# Minibinder substitutions against a BTB domain-containing protein

The binder covers a mostly helical surface of a BTB domain-containing protein. Methionines, phenylalanines and other nonpolar side chains lie there among asparagines, glutamates and arginines. The structures and binding changes described here are a computational model's predictions rather than experimental observations.

Target sequence: MTVVSMDGLIQEEPFQAVLQYLYTGSLDEGRGDLMQVATIAELLEVFDLRMMVANVLNRESFMNQEITKAFHVRRANRIKECLSKGTFADVVFCLDDGYLPAHKPLLISSCDWMAAMFRGSFMESYIKEVSVRV

Starting binder, 92 residues: SYAPEIKALIKIIKTVLSRPQLTIHMFMQIMTLKKQIPVLMEQMEEEGEEGYEEVEEAYEEAAEEIEEKIEEFVEKNKDDPEKMAEFEAVMN

Folding the sequences together gives this model.
């Protein structure tokens, strides 16, 4: 597990709002100080989150729905790249004709069967390789 | 594929441009988006993705529309020195 120490006076609530944005493309306006959210977005070079916060602060948030839609387009394409390249894969499926690396958080959030499979075995949760018998 | 990402940003720009009046904040947001699109287009070209000319044409059309709206804003507000100073500071 990688631990990252954040510089400065970055507090939990505004950082959680940034994480929620990076996961969903939506800004939780009630979580943390929006100015602190903007500061973190600037630090992380998340231009679209910075735009969304600025829109809210200027009471002109009509474009934020379209920014969220654009986020989903970008996210889908970049996730497809990660799957294709196997970048940071944490599980490998062993198949009749090869091996396919994948990412547990995406599988668990998208497939109830896989969520149950990965949750249901304590020993399997410690290893990167899982065998599934049909 | 970069083309859907670029088209999504162009759509935001066009959504803003369709508003009856553009505020200085809206121009600032448009210019931010406009700066991002060439970066994605360069990546699209580097990967050899098909459809570059279509995307480039859409970008140039949006850029022309932005310039038209800038000219309209300037003409409408040229006699308001405080507003023009604020606009120029935002637009560089």
């Amino acid at each position: 597990m990688t631990v990252v120490s954040m510089d400065g006076l970055i507090q939990e609530e505004p950082f959680q709002a940034v994480l929620q944005y990076l996961y969903t493309g939506s800004l939780d306006e009630g979580r943390g100080d929006l100015m602190q959210v903007a500061t973190i977005a600037e630090l992380l070079e998340v231009f679209d989150l910075r735009m969304m916060v600025a829109n809210v602060l200027n009471r002109e948030s009509f474009m934020n729905q379209e920014i969220t839609k654009a986020f989903h387009v970008r996210r889908a394409n970049r996730i497809k790249e990660c799957l294709s390249k196997g970048t940071f894969a944490d599980v490998v499926f062993c198949l009749d004709d090869g091996y396919l690396p994948a990412h547990k958080p995406l599988l668990i959030s998208s497939c109830d069967w896989m969520a149950a499979m990965f949750r249901g075995s304590f020993m399997e949760s410690y290893i990167k390789e899982v065998s599934v018998r049909v | 594929s970069y083309a859907p990402e670029i088209k999504a940003l162009i759509k935001i720009i066009k959504t803003v441009l369709s508003r009856p009046q553009l505020t200085i904040h809206m121009f600032m947001q448009i210019m931010t988006l406009k700066k991002q699109i060439p970066v994605l287009m360069e990546q699209m070209e580097e990967e050899g993705e098909e459809g570059y000319e279509e995307v480039e044409e859409a970008y140039e059309e949006a850029a022309e529309e932005i310039e038209e709206k800038i000219e309209e804003f300037v003409e409408k507000n040229k006699d308001d020195p405080e507003k023009m100073a604020e606009f120029e500071a935002v637009m560089n």

The binder meets the target through its first two helices and the loop between them. Every substitution is in the binder, and each mutant is built on and compared with the best design so far, initially the starting sequence.

## Leu33Phe/Gln36Arg

In helix 2, Leu33 rests on the target's Met51 and Gln36 on its Phe47. The mutant is a poorer predicted binder. Phe33 moves to the target's Ile67, while Arg36 trades Phe47 for a salt bridge to Asp48 and comes close to Arg74. Repulsion from that arginine may contribute, as may the loss of binder Gln29's hydrogen bond to the target backbone.

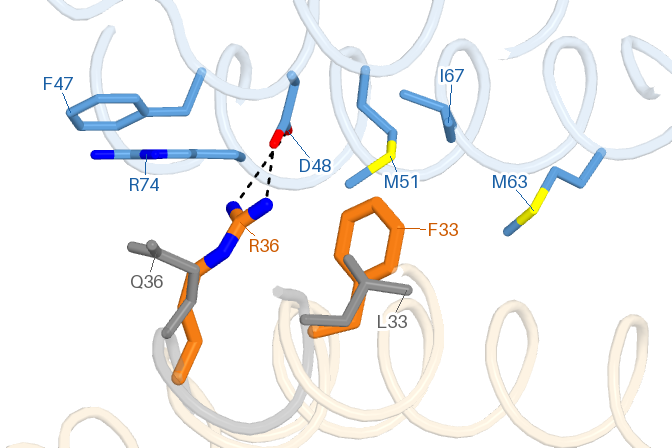
Leu33Phe/Gln36Arg near target Phe47, Asp48, Met51, Ile67 and Arg74, with old side chains gray, new ones orange and target residues blue. Dashes in these pictures mark polar contacts in a single prediction; the text goes by what most predictions agree on, which may be fewer bonds.

## Glu5Gln/Lys11Tyr

In helix 1, Glu5 forms salt bridges with the target's Arg74 and Arg78, and Lys11 sits near its similarly charged Lys69. Predicted binding is much weaker, and the model finds no reliable placement for the binder. Glutamine lacks the charge that pairs with arginine, a plausible cause, though Tyr11 could share the blame.

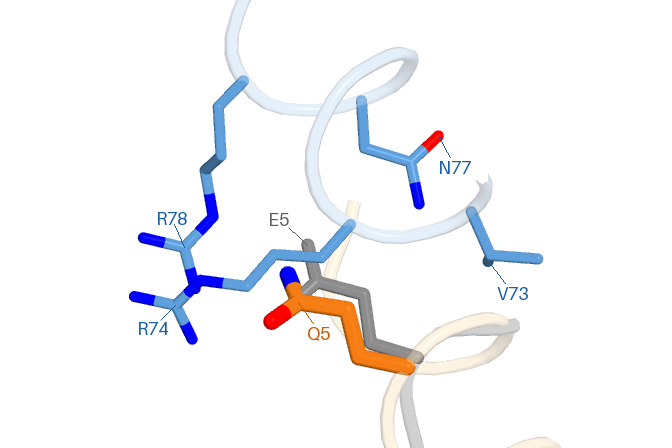
Glu5Gln laid onto the earlier pose, near target Arg74 and Arg78.

## Leu9Lys/Ile12Val/Glu47Tyr

Leu9 grazes the target's Ala70, Ile12 lies against its Glu66 and Ile67, and the binder's Glu47 makes no lasting contact. The calculation strongly disfavors this mutant. Lys9 pairs with target Asp48, Val12 keeps the same partners and Tyr47 stays off the interface, but binder Gln36 loses target Phe47. A charge and a smaller side chain may both suit this largely nonpolar area badly.

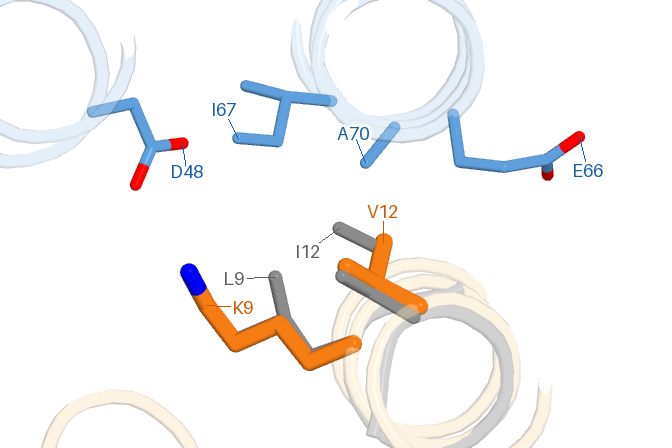
Ile12Val and Leu9Lys with target Asp48, Glu66, Ile67 and Ala70.

## Gln29Phe/Gln36Gly

Gln29 hydrogen-bonds to the target's Asn55 and Met51 backbone while lying against Met51 and Met63. Gln36 touches target Phe47. Together the substitutions are predicted to be very harmful, leaving the binding arrangement uncertain. Phenylalanine cannot make the amide's hydrogen bonds, and glycine both removes a side chain and tends to loosen a helix.

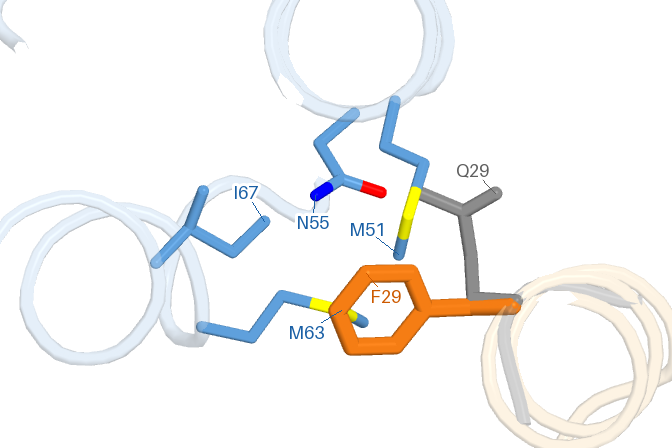
Gln29Phe laid onto the earlier pose, with target Met51, Asn55, Met63 and Ile67.

## Glu5Thr/Met26Ser

Glu5 pairs with the target's Arg74 and Arg78, and Met26 in helix 2 leans on its Phe62. This mutant is predicted to weaken binding greatly. The binder shifts, placing Thr5 against target Ala70 and Val73, while Ser26 has no stable partner. Losing a charge anchor and a nonpolar contact together probably explains the drop.

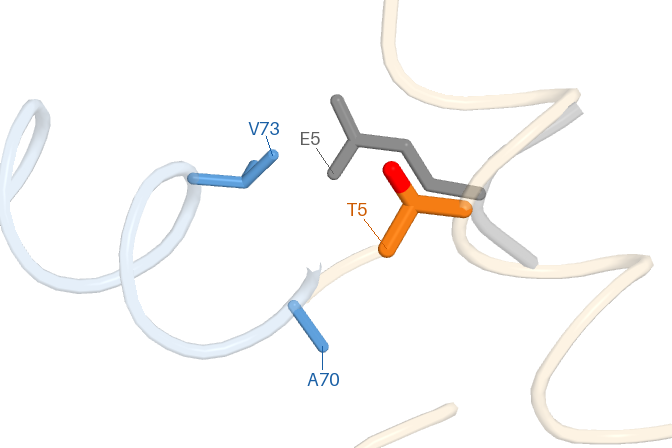
Glu5Thr near target Ala70 and Val73, with the old binder laid onto the new pose.

## Ser1Ala/Lys34Leu/Gln36Glu

The backbone of N-terminal Ser1 hydrogen-bonds to the target's Asn77. In helix 2, Lys34 has no regular target contact and Gln36 touches target Phe47. Predicted binding is stronger, and this mutant becomes the best design so far.

Ala1 keeps the backbone bond, Glu36 stays on Phe47 and Leu34 remains off the interface. Binder Thr15 gains target Phe62, and binder Lys11 no longer crowds target Lys69. A more negative binder may suit the target's arginines, but the contacts do not single out any substitution.

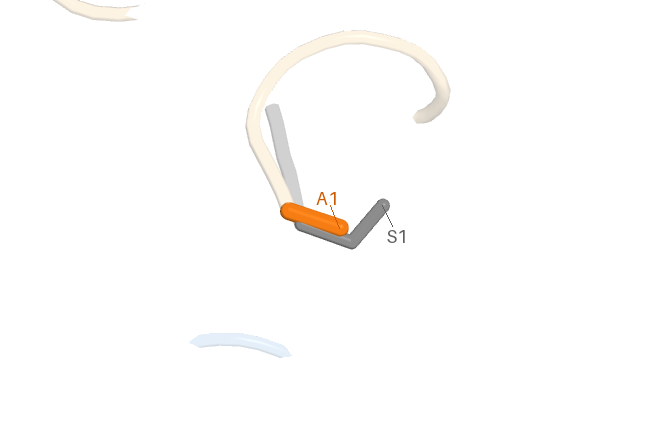
Ser1Ala, with no target residue near enough to be drawn.

## Arg19Gln/His25Lys

Arg19, in the loop, lies on the target's Phe62. His25, early in helix 2, fits against target Ala54, Asn58 and Glu60 and hydrogen-bonds to Asn55. The mutant is a far poorer predicted binder, with no dependable pose. A flexible lysine probably cannot reproduce the ring's fit and hydrogen bond, and Gln19 may cover Phe62 less well.

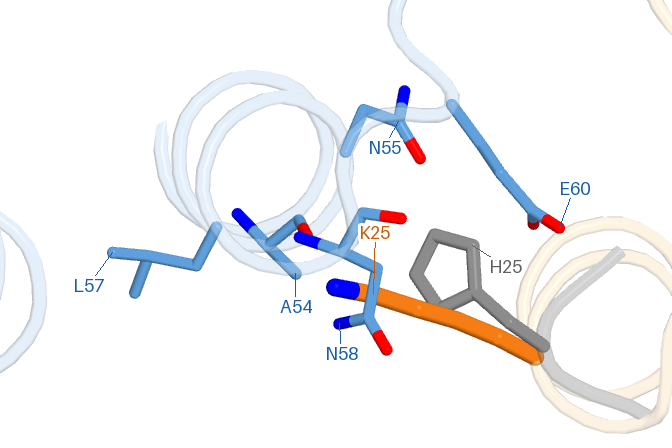
His25Lys laid onto the earlier pose, among target Ala54, Asn55, Asn58 and Glu60.

## Pro4Leu/Gln29Tyr

Pro4 in helix 1 only brushes the target's Val73, whereas Gln29 hydrogen-bonds to its Met51 backbone and Asn55. The pair is disfavored by the calculation. Leu4 still hardly reaches Val73. Tyr29 lies against target Phe47, Asp48 and Met51 and hydrogen-bonds to Asp48, but the binder shifts and its Thr15 loses target Phe62 and Glu66. The ring seems to fit only at the expense of the original arrangement.

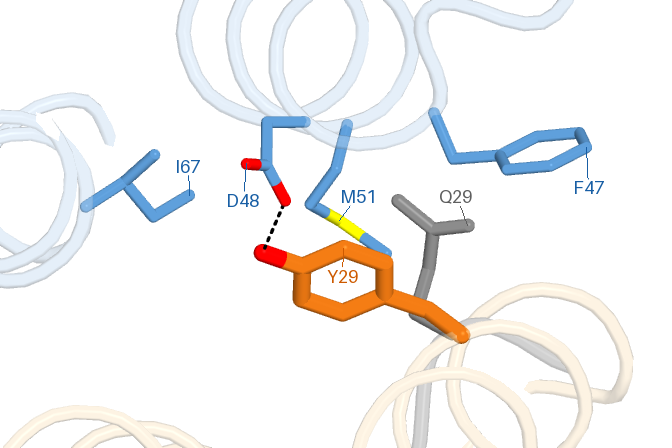
Gln29Tyr with target Phe47, Asp48 and Met51, the old binder laid onto the new pose.

## Thr15Asp/Met26Ala

Thr15, late in helix 1, touches the target's Phe62 and Glu66, and Met26 also meets Phe62. Predicted binding is far weaker, and no convincing complex emerges. Alanine gives up most of methionine's nonpolar surface, and aspartate brings a negative charge toward Glu66. This mutant alone cannot separate the two effects.

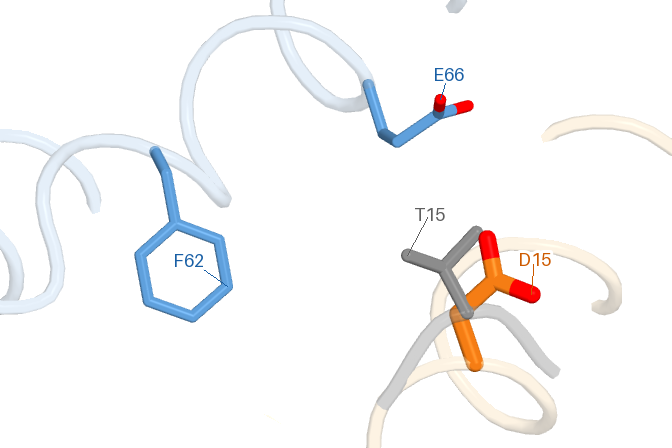
Thr15Asp beside target Phe62 and Glu66.

## Pro4Met/Ala8Leu/Val16Glu

Along helix 1, Pro4 skims the target's Val73, Ala8 sits against its Ala70 and Val73, and Val16 meets its Phe62 and Met63. The combination is predicted to be very harmful, and the binder's position becomes unreliable. Leucine may be too large where the helices approach closely, and Glu16 would put a charge on a nonpolar patch.

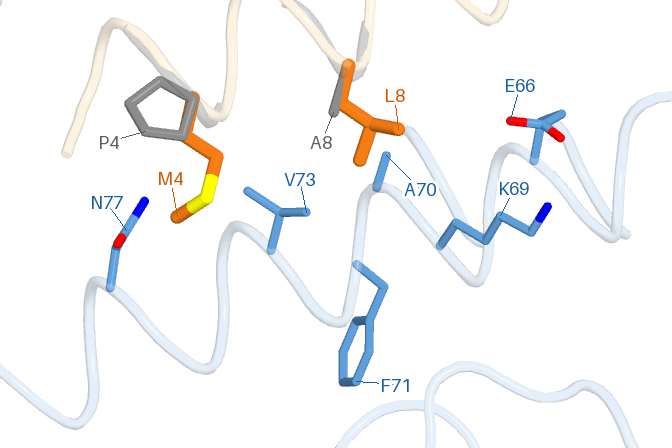
Ala8Leu and Pro4Met laid onto the earlier pose, near target Ala70, Val73 and Asn77.

## Gln29Phe/Glu36Arg/Ile70Val

Gln29 bonds to the target's Met51 backbone and Asn55, Glu36 rests on its Phe47, and Ile70 in binder helix 3 is off the interface. The calculation heavily disfavors the mutant. Phe29 contacts target Met51, Met63 and Ile67 without the hydrogen bonds, and Arg36 again pairs with Asp48 close to Arg74. Val70 gains no contact. Added nonpolar packing apparently cannot offset the lost bonds and the nearby like charge.

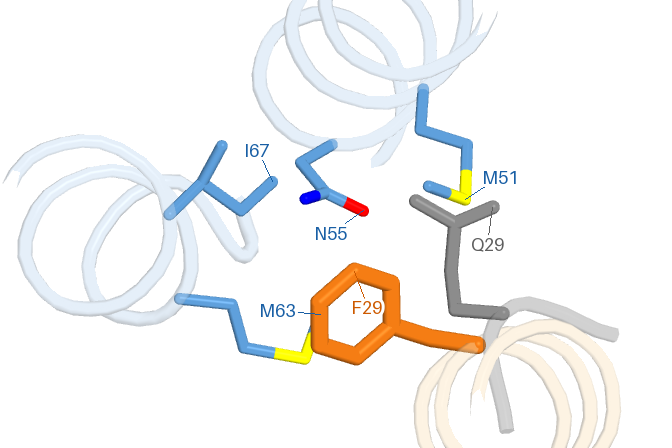
Gln29Phe among target Met51, Asn55, Met63 and Ile67.

## Thr15Asp/Glu72Ala

Thr15 contacts the target's Phe62 and Glu66, while Glu72 in binder helix 3 has no steady partner on the target. The pair is predicted to be harmless, with binding about unchanged, and is not carried forward. Asp15 loses the packing and sits near the negative Glu66, and Ala72 stays off the interface. Unless Ala72 compensates, this tolerance points to Met26Ala as the main problem in Thr15Asp/Met26Ala.

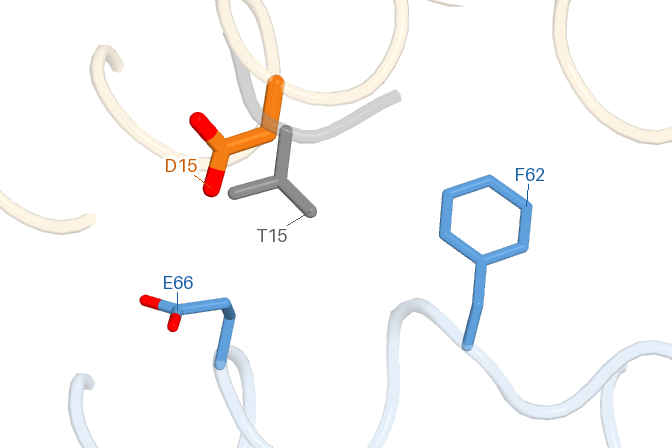
Thr15Asp with target Phe62 and Glu66.

## Glu5Tyr/Ile12Val/Leu33Gln

Glu5 lies against the target's Arg74 and pairs with Arg78. Ile12 contacts target Met63, Glu66 and Ile67, and Leu33 contacts Met51. This mutant is a much poorer predicted binder and has no trustworthy pose. It removes a salt bridge, trims one nonpolar side chain and makes another polar, and any of these could be responsible.

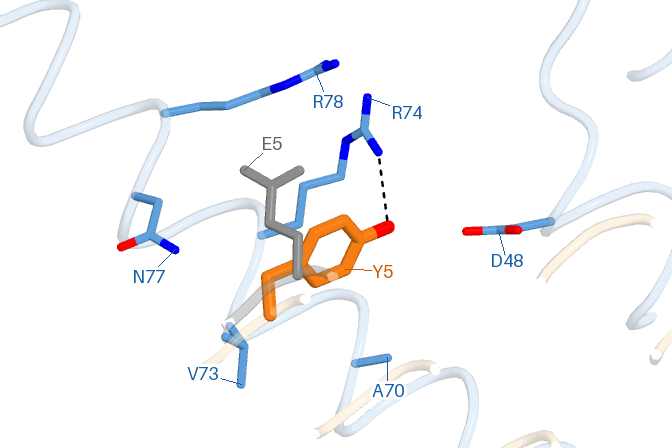
Glu5Tyr near target Arg74, Asn77 and Arg78.

## Arg19Pro/His25Asn/Gln29Phe

Arg19 covers the target's Phe62, His25 nestles against its Ala54, Asn58 and Glu60, and both His25 and Gln29 hydrogen-bond to its Asn55. The substitutions are predicted to weaken binding sharply.

Pro19 loses contact, and Asn25 keeps the hydrogen bond but not the packing. Phe29 reaches across target Met51, Met63, Glu66, Ile67 and Ala70 as the binder shifts, and binder Glu5 loses Arg74 and Arg78. Broad contact by one ring seems a poor exchange for these anchors.

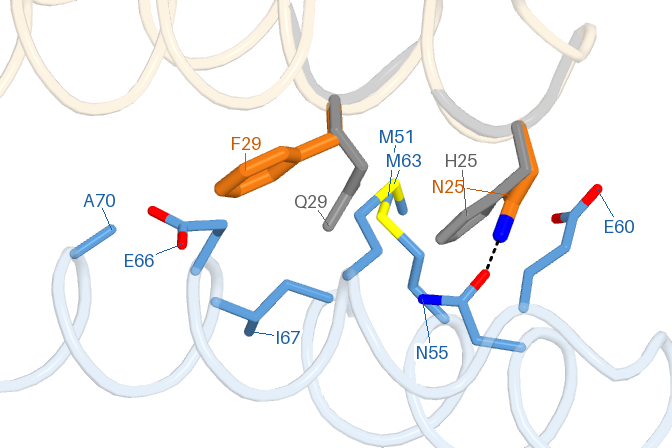
Gln29Phe and His25Asn near target Met51, Asn55, Met63 and Ile67, with the old binder laid onto the new pose.

## Thr15Ile/Tyr59Phe

Thr15 lies against the target's Phe62 and Glu66, and Tyr59 in binder helix 3 makes no consistent target contact. The calculation favors this mutant, which becomes the best design so far. Ile15 keeps both partners, and Phe59 stays off the interface. Isoleucine is branched like threonine but more hydrophobic and better suited to a helix, so it may fit Phe62 better. An indirect effect of Phe59 remains possible.

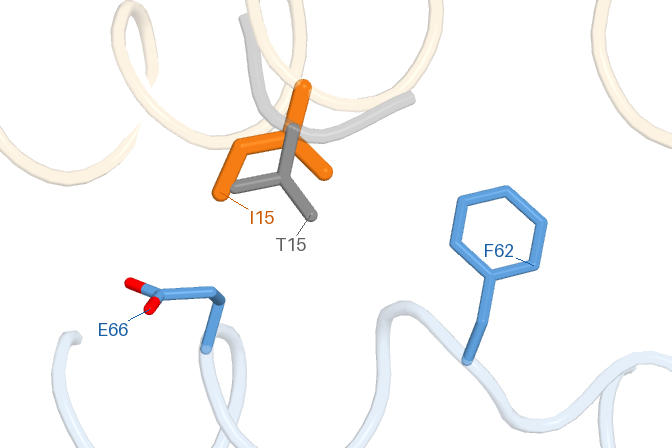
Thr15Ile next to target Phe62 and Glu66.

## Leu33Val/Glu36Arg

Leu33 sits on the target's Met51 and Glu36 on its Phe47. Predicted binding is much weaker. Val33 still reaches Met51, but Arg36 once more leaves Phe47 to pair with target Asp48 near Arg74. Binder Leu9 and Ile12 lose target Phe47 and Met63, respectively. Arg36 is the recurring suspect, although it is never tested alone.

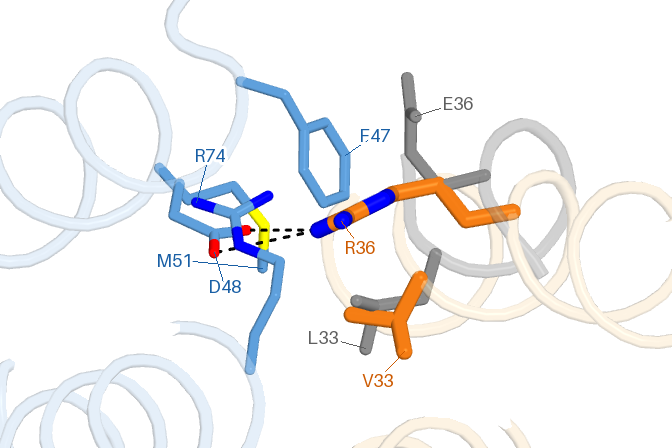
Glu36Arg and Leu33Val with target Phe47, Asp48, Met51 and Arg74.

## Glu5Gln/His25Gln

Glu5 now lies against the target's Arg74 and Asn77, hydrogen-bonds to Asn77 and pairs with Arg78. His25 bonds to target Asn55 beside Ala54, Asn58 and Glu60. The pair is predicted to be highly harmful, and the model cannot dock the binder with confidence. Glutamine can hydrogen-bond at either position, which suggests that the charge, the ring shape or both also matter.

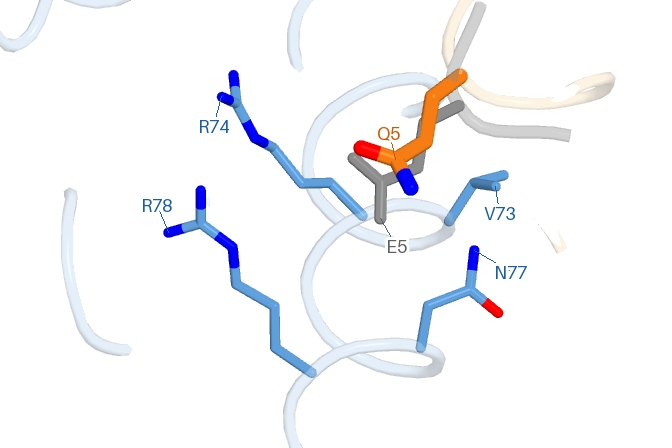
Glu5Gln beside target Arg74, Asn77 and Arg78.

## Tyr2Trp/Leu9Lys/Leu40Trp

Tyr2 lightly touches the target's Asn77, Arg78 and Glu81. Leu9 now rests on target Phe47, and Leu40 in helix 2 just reaches Arg78. The mutant is strongly disfavored by the calculation. Neither tryptophan holds a target contact. Lys9 swaps Phe47 for Asp48, and binder Ile12 and Thr32 lose target Met63 and Phe47, respectively. The salt bridge probably does not repay the lost packing.

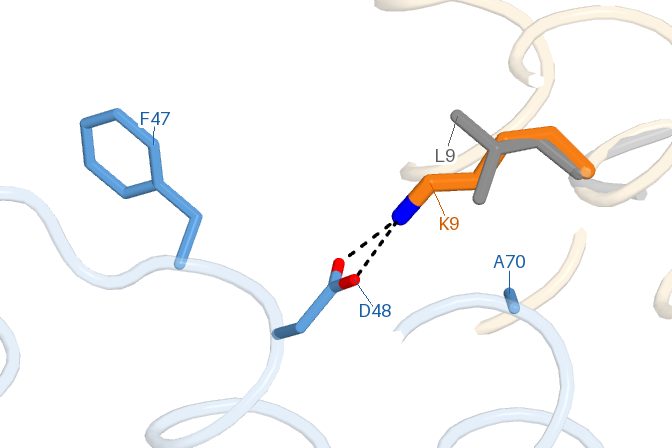
Leu9Lys with target Phe47, Asp48 and Ala70.

## Arg19Glu/His25Phe

Arg19 leans on the target's Phe62, and His25 combines a close fit with its hydrogen bond to target Asn55. This mutant is a far poorer predicted binder, with no credible placement. Phenylalanine supplies a ring but cannot make that bond. Glu19 is shorter than arginine and brings a negative charge to an acidic part of the target, so either may contribute.

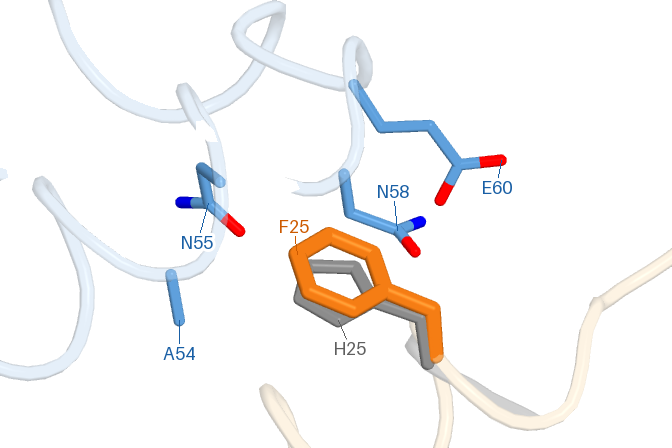
His25Phe laid onto the earlier pose, among target Ala54, Asn55, Asn58 and Glu60.

## Final design

The best design overall carries Ser1Ala/Thr15Ile/Lys34Leu/Gln36Glu/Tyr59Phe. Its predicted binding is much stronger than the starting design's, and its interface is modelled with confidence.

Final sequence: AYAPEIKALIKIIKIVLSRPQLTIHMFMQIMTLLKEIPVLMEQMEEEGEEGYEEVEEAFEEAAEEIEEKIEEFVEKNKDDPEKMAEFEAVMN

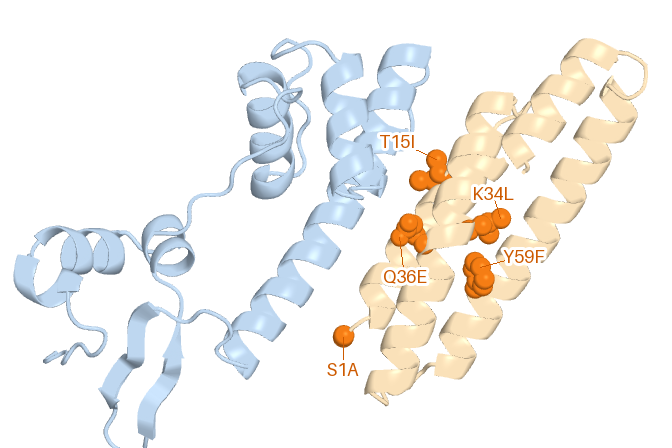
The whole final complex, with the target pale blue, the binder pale orange and side chains that differ from the start as orange spheres.

## What this target wants from a binder

The predictions favor nonpolar packing held in place by polar anchors. Because substitutions are tested in groups, each positional preference is an inference.

One anchor is an acid at binder position 5, facing the target's Arg74, Asn77 and Arg78. The other is binder His25 with Gln29, whose shapes and hydrogen bonds suit target Asn55 and the Met51 backbone. Every mutant replacing one of these residues is a poorer predicted binder.

For packing, the predictions favor binder Val16, Met26 and the long Arg19 around target Phe62, with Ile15 at a more tolerant position. They also favor Ile12 against target Met63 and Ile67, a small Ala8 against Ala70, Leu33 on Met51, and Leu9 and Glu36 on Phe47.

The calculation disfavors mutants with aromatic rings at binder position 29, smaller side chains at 12 or 26, or positive charges at 9 or 36. Those charges reach the target's Asp48, but every mutant forming that salt bridge has weaker predicted binding.